The target is RNA polymerase subunit sigma-24 from Bacillota: MRLLIDKKEQEIISRAQDNPGSFAPLYDYYFPKIYNYIYHRVQNTQLAEDLVSETFYKALANIKKFKWQDRSFACWLYTIARNQVIDQFRRQEPLLLDDTKDDLAAPADDNPEEKVLYDVTKEELLKAIKTLSADQQDALLLRFQEDLKIKEIALVLNKNEGAIKALLFRGLKNLRKKLEGGDYNEAV

The starting design is a helical minibinder: MSEETIEKLLKHAREFKDEFRGIARRARKRFRGKNPDDRKKFAEELRRAFEELEKEFLEEAKSDDLDEDEQRLFFRMFKRVFRRYLR

The predicted pose of the binder on its target:
């Protein structure tokens, strides 16, 4: 099943490399995934909108350079997205435009019926994830939210697979402590 | 698509986004209530503003050598980013 999806994706990407108008299906499929990743790293709606826009325009600008031999398209796209997030945090710009946050809710998935209970639990998880190191946040989000394999995460973070396993293990351990009201003196 | 064309597209995208957010901010101040009528008026005003800005952008984009497919891709991408405003 995944091999057939990859072959269809390869055909779509090849068309987009020759004709930018054919990029639309890739954009539609990956937009919610990339937006969710970015939003959970920056937790600011307007900033996530800016970074997701920059991610896809840079992907469009560089899609002719994409090579299947180096990594999957998903890995390539998440690499661009992660670079945008890192660059944003290096600028150290204050997040001053939160005046509209009450009217402009966080991104919704398309299943609103369980949103009330899910949002309370999800909000606590998001707060806990923000306490982790940047690499731990990336590893956890890419593995469990975006469903990338450890090998793919290693490519995105430019680390070996052992390092990714260690990030996931320590990230989950720290996350459990935070959600259980854990001991803050162990945050070293 | 050339790198120069993409750079022009990125510049237009940023300008369009900033202008639309300004309109949305002013509309939010006018329709601050959360009743259904105010929410409908807010959404209608933003939809209309998006269409007016799209028309202006298309006229300017002709002078920048963006073809129709590039212009339509640009607006498809923008509508997705701002879907919660446009419903």
């Amino acid at each position: 099943m995944r091999l057939l999806i990859d072959k269809k994706e390869q055909e779509i990407i090849s068309r987009a490399q020759d004709n930018p108008g054919s990029f639309a299906p890739l954009y539609d499929y990956y937009f919610p995934k990339i937006y969710n990743y970015i939003y959970h790293r920056v937790q600011n709606t307007q900033l996530a909108e800016d970074l997701v826009s920059e991610t896809f325009y840079k992907a469009l600008a560089n899609i002719k350079k994409f090579k299947w031999q180096d990594r999957s398209f998903a890995c390539w796209l998440y690499t661009i997205a992660r670079n945008q997030v890192i660059d944003q945090f290096r600028r150290q710009e204050p997040l001053l435009l939160d005046d509209t946050k009450d009217d402009l809710a966080a991104p919704a998935d398309d299943n609103p019926e369980e949103k009330v209970l899910y949002d309370v639990t999800k909000e606590e998880l998001l707060k806990a994830i923000k306490t982790l190191s940047a690499d731990q946040q990336d590893a956890l989000l890419l593995r469990f939210q975006e469903d990338l394999k450890i090998k793919e995460i290693a490519l995105v973070l430019n680390k070996n697979e052992g390092a990714i396993k260690a990030l996931l293990f320590r990230g989950l351990k720290n996350l459990r402590k935070k959600l259980e009201g854990g001991d803050y003196n162990e945050a070293v | 698509m050339s790198e120069e064309t993409i750079e022009k597209l990125l510049k237009h995208a940023r300008e369009f986004k900033d202008e639309f957010r300004g309109i949305a901010r002013r509309a939010r101040k006018r329709f601050r209530g959360k009743n259904p009528d105010d929410r409908k008026k807010f959404a209608e005003e933003l939809r209309r503003a998006f269409e007016e800005l799209e028309k202006e952008f298309l006229e300017e984009a002709k002078s920048d050598d963006l073809d129709e497919d590039e212009q339509r891709l640009f607006f498809r991408m923008f509508k997705r980013v701002f879907r919660r405003y446009l419903r």

The binder lays helices 1 and 3 across a mostly helical site. One end offers the target's nonpolar F23, Y27, Y57 and L60, and the other its acidic E49, D50 and E54. Every structure and change in binding here is a prediction, and none is a measurement. Each mutant is compared with the parent, the best design so far.

## Positions 6 and 21

The first mutant combines I6->W and R21->Y in helix 1. I6 rests on target L60 and A61, while R21 forms salt bridges with target E49 and D50 and hydrogen-bonds to the Q46 backbone. How would these changes affect the interaction?

They are predicted to weaken it, and no reliable pose emerges. Tryptophan may be too bulky, and tyrosine lacks the positive charge.

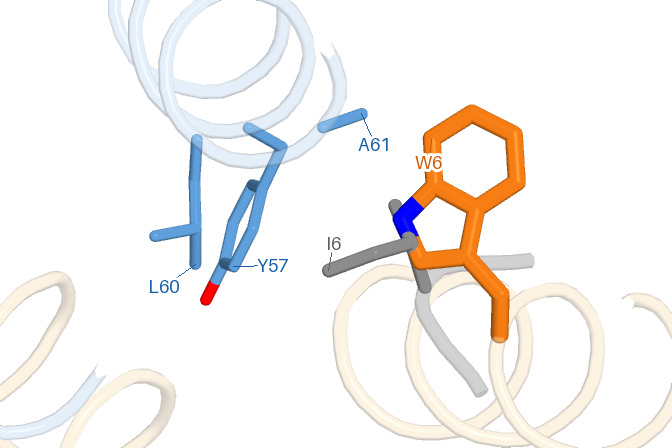
I6->W overlaid on the parent's pose near target Y57, L60 and A61, with the old side chain gray, the new one orange and target residues blue. These views use one predicted model apiece and draw its polar contacts as dashes; a bond that most other predictions lack is treated as absent in the text.

## Positions 14 and 17

Binder R14 pairs with target E54, and K17 with target D50. Would R14->N and K17->F be worth keeping?

No, predicted binding declines, and the binder's placement becomes uncertain. Removing both charges opposite an acidic surface is the likely cost.

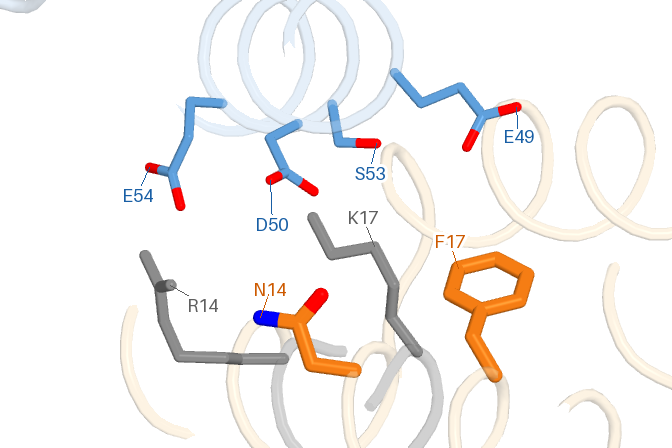
R14->N and K17->F overlaid on the parent's pose near target D50 and E54.

## Positions 10 and 69

Next come L10->R and D69->E. L10 lies against target Y57, while D69, in helix 3, has no lasting contact. Would this mutant bind less well than the parent?

No, it is predicted to bind better, and becomes the parent. R10 keeps the Y57 contact and adds a salt bridge to target E54. The longer E69 hydrogen-bonds to target N19 and S22. Extra reach plausibly helps at either position.

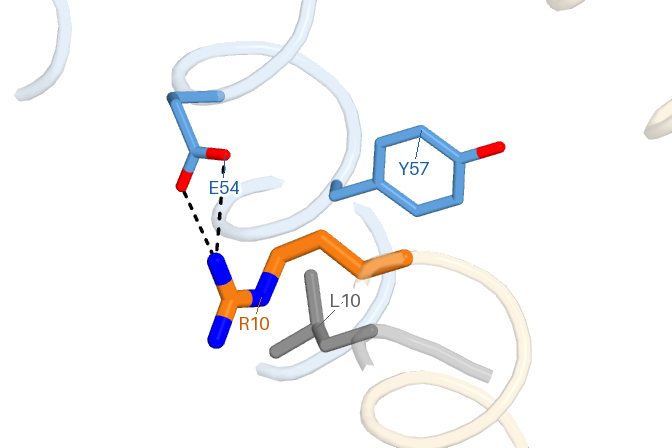
L10->R beside target E54 and Y57.

## Positions 25 and 70

Binder R25 has no stable partner, and E70 only grazes target N19, P20 and G21. Should we expect R25->N and E70->D to leave binding intact?

We should expect it to worsen, with no dependable pose. Such sparse contacts do not explain the loss.

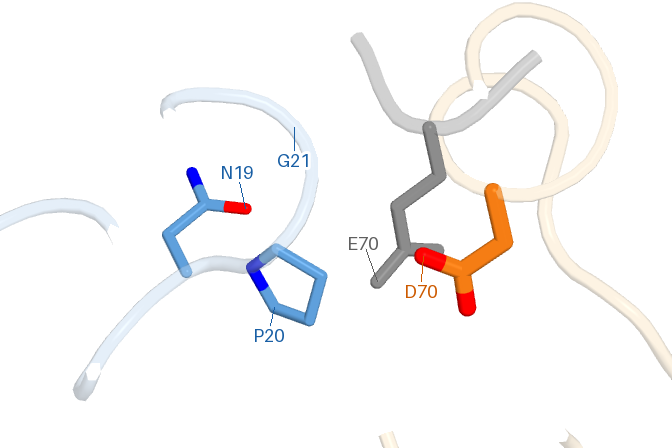
E70->D beside target N19, P20 and G21.

## Positions 10 and 28

R10 touches target E54 and Y57, and R28 pairs with D102 in a target loop. What would R10->S and R28->L do to the interaction?

They would weaken it greatly in the prediction, which cannot place the binder reliably. Neither replacement can form a salt bridge, and serine is probably too short to cover Y57.

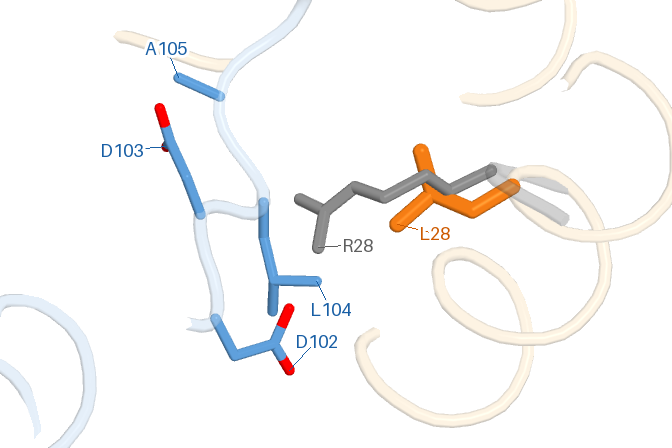
R28->L overlaid on the parent's pose near target D102, D103 and L104.

## Positions 21 and 39

R21 meets target Q46, E49 and D50, while R39, in helix 2, leans on target P107. If we adopt R21->Q and R39->E, does binding benefit?

No, computed binding declines, and the pose is unresolved. Both changes make the binder more negative, which probably suits this acidic region poorly.

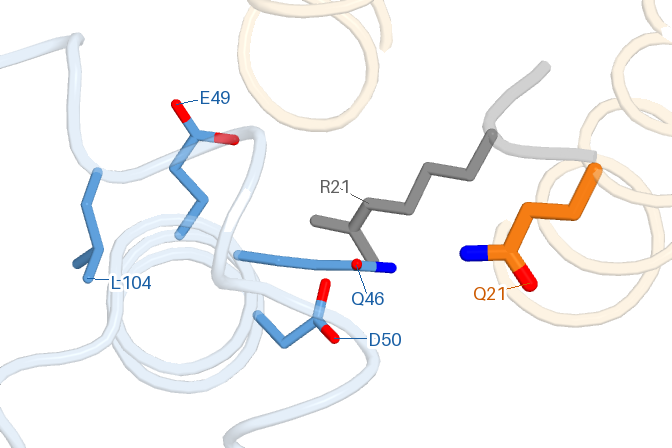
R21->Q beside target Q46, E49 and D50.

## Positions 9 and 14

Now take L9->M and R14->K. L9 just brushes target Y57, and R14 pairs with target E54. Would this mutant be a weaker binder than the parent?

No, it is predicted to be stronger, and both changes carry forward. M9 still only brushes Y57, K14 has no regular partner, and binder R76 gains contact with target A24. These contacts leave the gain largely unexplained.

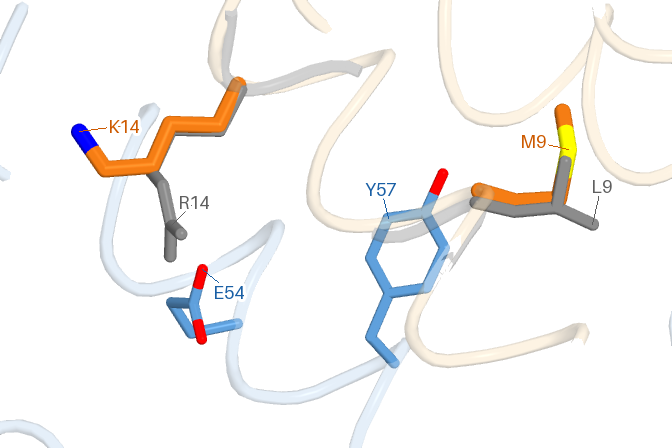
L9->M and R14->K beside target E54 and Y57.

## Positions 21 and 85

R21 bridges target E49 and D50, while Y85, in helix 3, lightly touches target Q46 and E49. Should we expect R21->H and Y85->M to change binding?

Yes, the prediction is far worse. H21 contacts Q46 and hydrogen-bonds to E49, while M85 only grazes E49. The pose shifts, and binder R84 loses its E49 salt bridge. Histidine, short and mostly neutral, probably cannot replace arginine here.

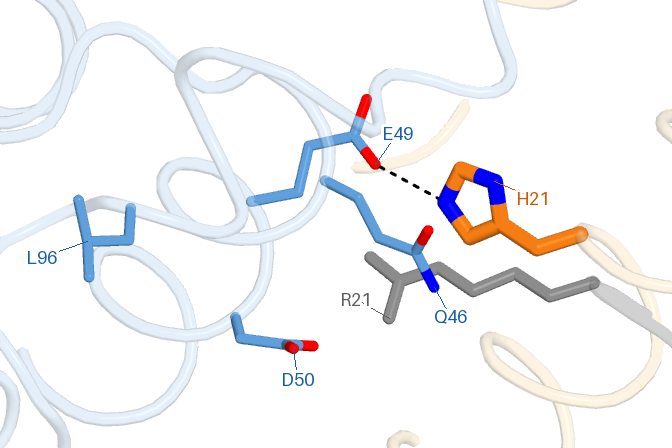
R21->H beside target Q46, E49 and D50.

## Positions 3 and 17

Binder E3 skims target A61 and K65, and K17 pairs with target D50. How would E3->L and K17->G alter the interaction?

They are predicted to strengthen it, giving a new parent. L3 settles against A61, a natural partner for a nonpolar side chain. G17 makes no lasting contact, but binder K14 takes over D50, which may offset the loss. Binder V81 also gains target F31, though R21 loses its backbone hydrogen bond and D18 comes close to the like-charged D50.

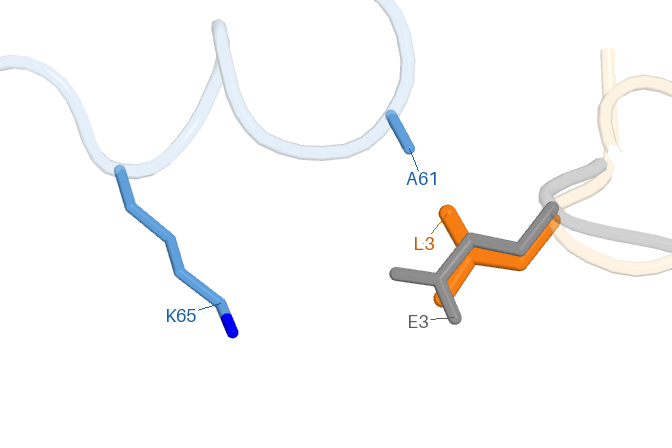
E3->L beside target A61 and K65.

## Positions 21 and 85 revisited

In this parent, Y85 hydrogen-bonds to target E49 and rests against target L104, while R21 still pairs with E49 and D50. Would R21->H and Y85->M be worth adopting now?

No, predicted binding falls sharply. H21 hydrogen-bonds to target Q46 and E49 but forms no salt bridge. M85, lacking a hydroxyl, scarcely reaches E49. Neutral hydrogen bonds at position 21 seem insufficient to cover these losses.

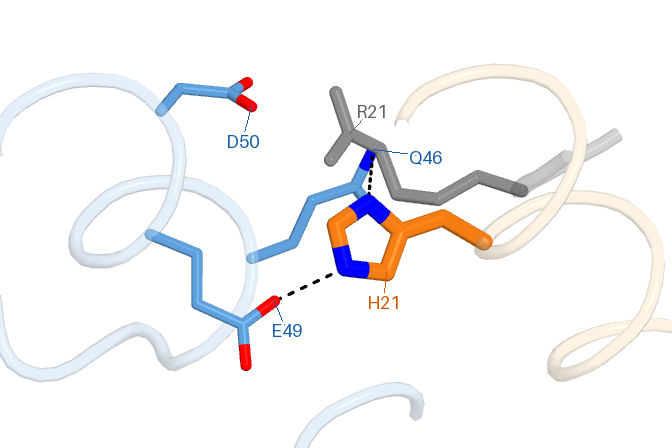
R21->H beside target Q46, E49 and D50.

## Positions 21 and 25

Here R21->H accompanies R25->N. R21 holds its acidic partners, and R25 grazes target Q46 and D99. Would this mutant bind less well than the parent?

Yes, less well by prediction. H21 hydrogen-bonds to target E49 without the salt bridges, and N25 only brushes Q46. The decline is smaller than with Y85->M, hinting that the tyrosine matters too.

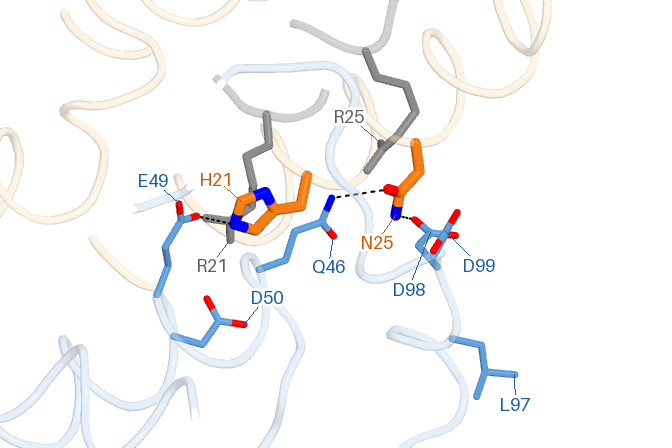
R21->H and R25->N beside target Q46, E49, D50 and D99.

## Positions 13 and 21

The small A13 sits against target Y57, and R21 against target Q46, E49 and D50. Should we expect binding to stay intact with A13->L and R21->Q?

No, we should expect a large loss, with no trustworthy pose. Leucine may crowd Y57, although the missing charge could be enough.

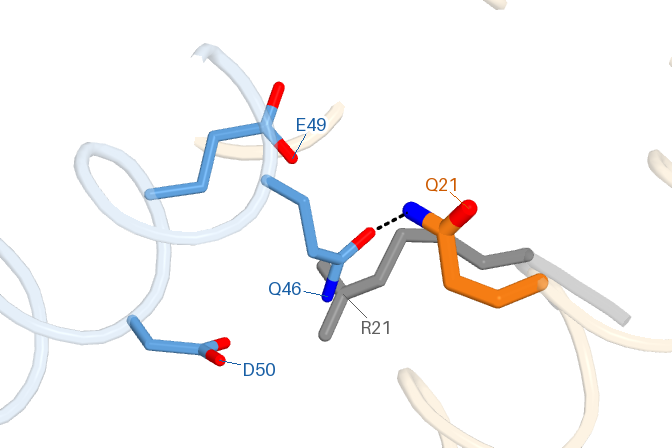
R21->Q beside target Q46, E49 and D50.

## Positions 21 and 74

This mutant joins R21->H, at the acidic patch, with F74->L, whose original ring lies on target Y57 and L60. How would the interaction respond?

It is predicted to weaken greatly. H21 barely reaches target Q46, L74 has no steady contact, and the binder shifts, separating its A13 from Y57. Shorter side chains probably loosen both ends of the interface.

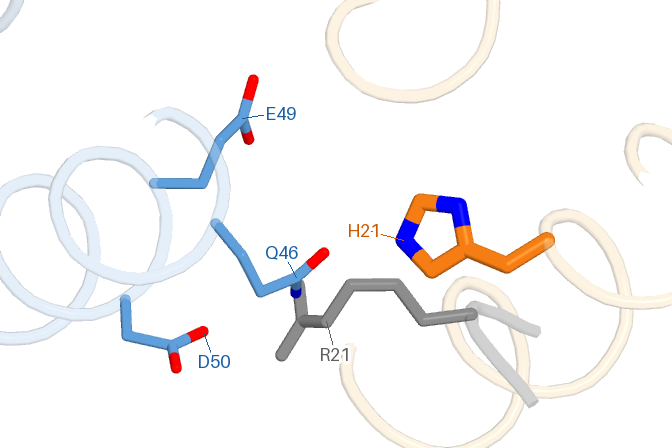
R21->H beside target Q46, E49 and D50.

## Positions 21 and 42

R21 pairs with target E49 and D50, while F42, in helix 2, just touches target L104. Are R21->Q and F42->D worth keeping?

No, computed binding drops steeply, and no pose is convincing. Besides the lost salt bridges, aspartate in place of phenylalanine may disturb the binder's own packing.

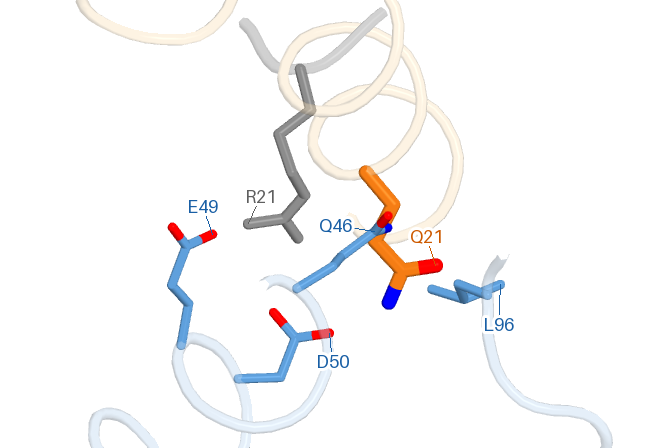
R21->Q overlaid on the parent's pose near target Q46, E49 and D50.

## Positions 21 and 87

Consider R21->Q with R87->K. R21 engages the target's acidic patch, whereas the terminal R87 has no stable contact. Would this mutant bind less well?

Yes, far less well in the prediction, with its placement uncertain. Because R87->K is conservative, losing R21 is the likelier cause, though that change is never tested alone.

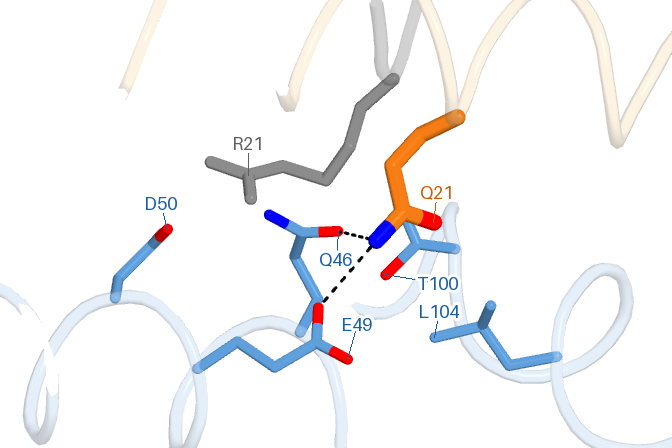
R21->Q beside target Q46, E49 and D50.

## Positions 9 and 84

M9 grazes target Y57, while R84 lies on target T45 and pairs with E49. Should we expect M9->F and R84->V to preserve binding or change it?

We should expect a large change for the worse. F9 still only grazes Y57, V84 scarcely touches target E49 and L104, and binder Y85 loses its E49 hydrogen bond. The loss of these polar contacts is the likely reason.

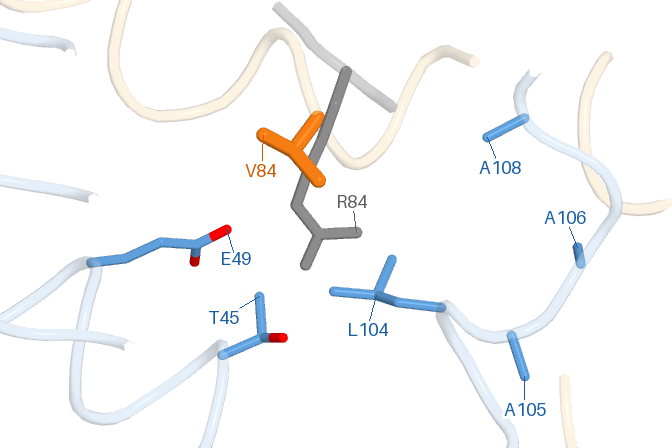
R84->V beside target T45, E49 and L104.

## What the target wants

The best design carries E3->L, L9->M, L10->R, R14->K, K17->G and D69->E. Its modelled interface is confident, and it is predicted to bind far better than the start: MSLETIEKMRKHAKEFGDEFRGIARRARKRFRGKNPDDRKKFAEELRRAFEELEKEFLEEAKSDDLDEEEQRLFFRMFKRVFRRYLR

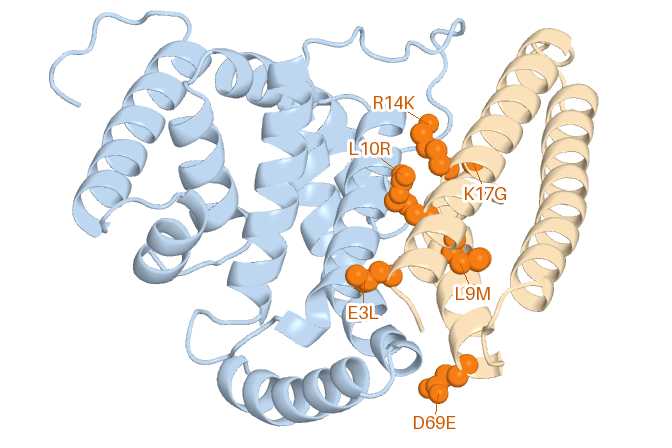
The final complex, with the target pale blue, the binder pale orange and side chains that differ from the start as orange spheres.

The predictions favor long, positive side chains facing the target's acids: binder R21 at E49 and D50, R84 at E49, K14 at D50, and R10 at E54 and across Y57. Binder R28 and R76 add salt bridges to target D102 and D28.

They also favor nonpolar cover, with binder L3, I6, A13, L73, F74 and M77 over the patch around target Y57, L60 and A61. At the edges, binder E69 and Y85 supply hydrogen bonds to target N19 and E49.

Above all, the predictions argue against neutral replacements for R21, and also against shortening R10, F74 or R84, or enlarging I6 or A13. Since changes always come in pairs, these individual assignments remain inferences.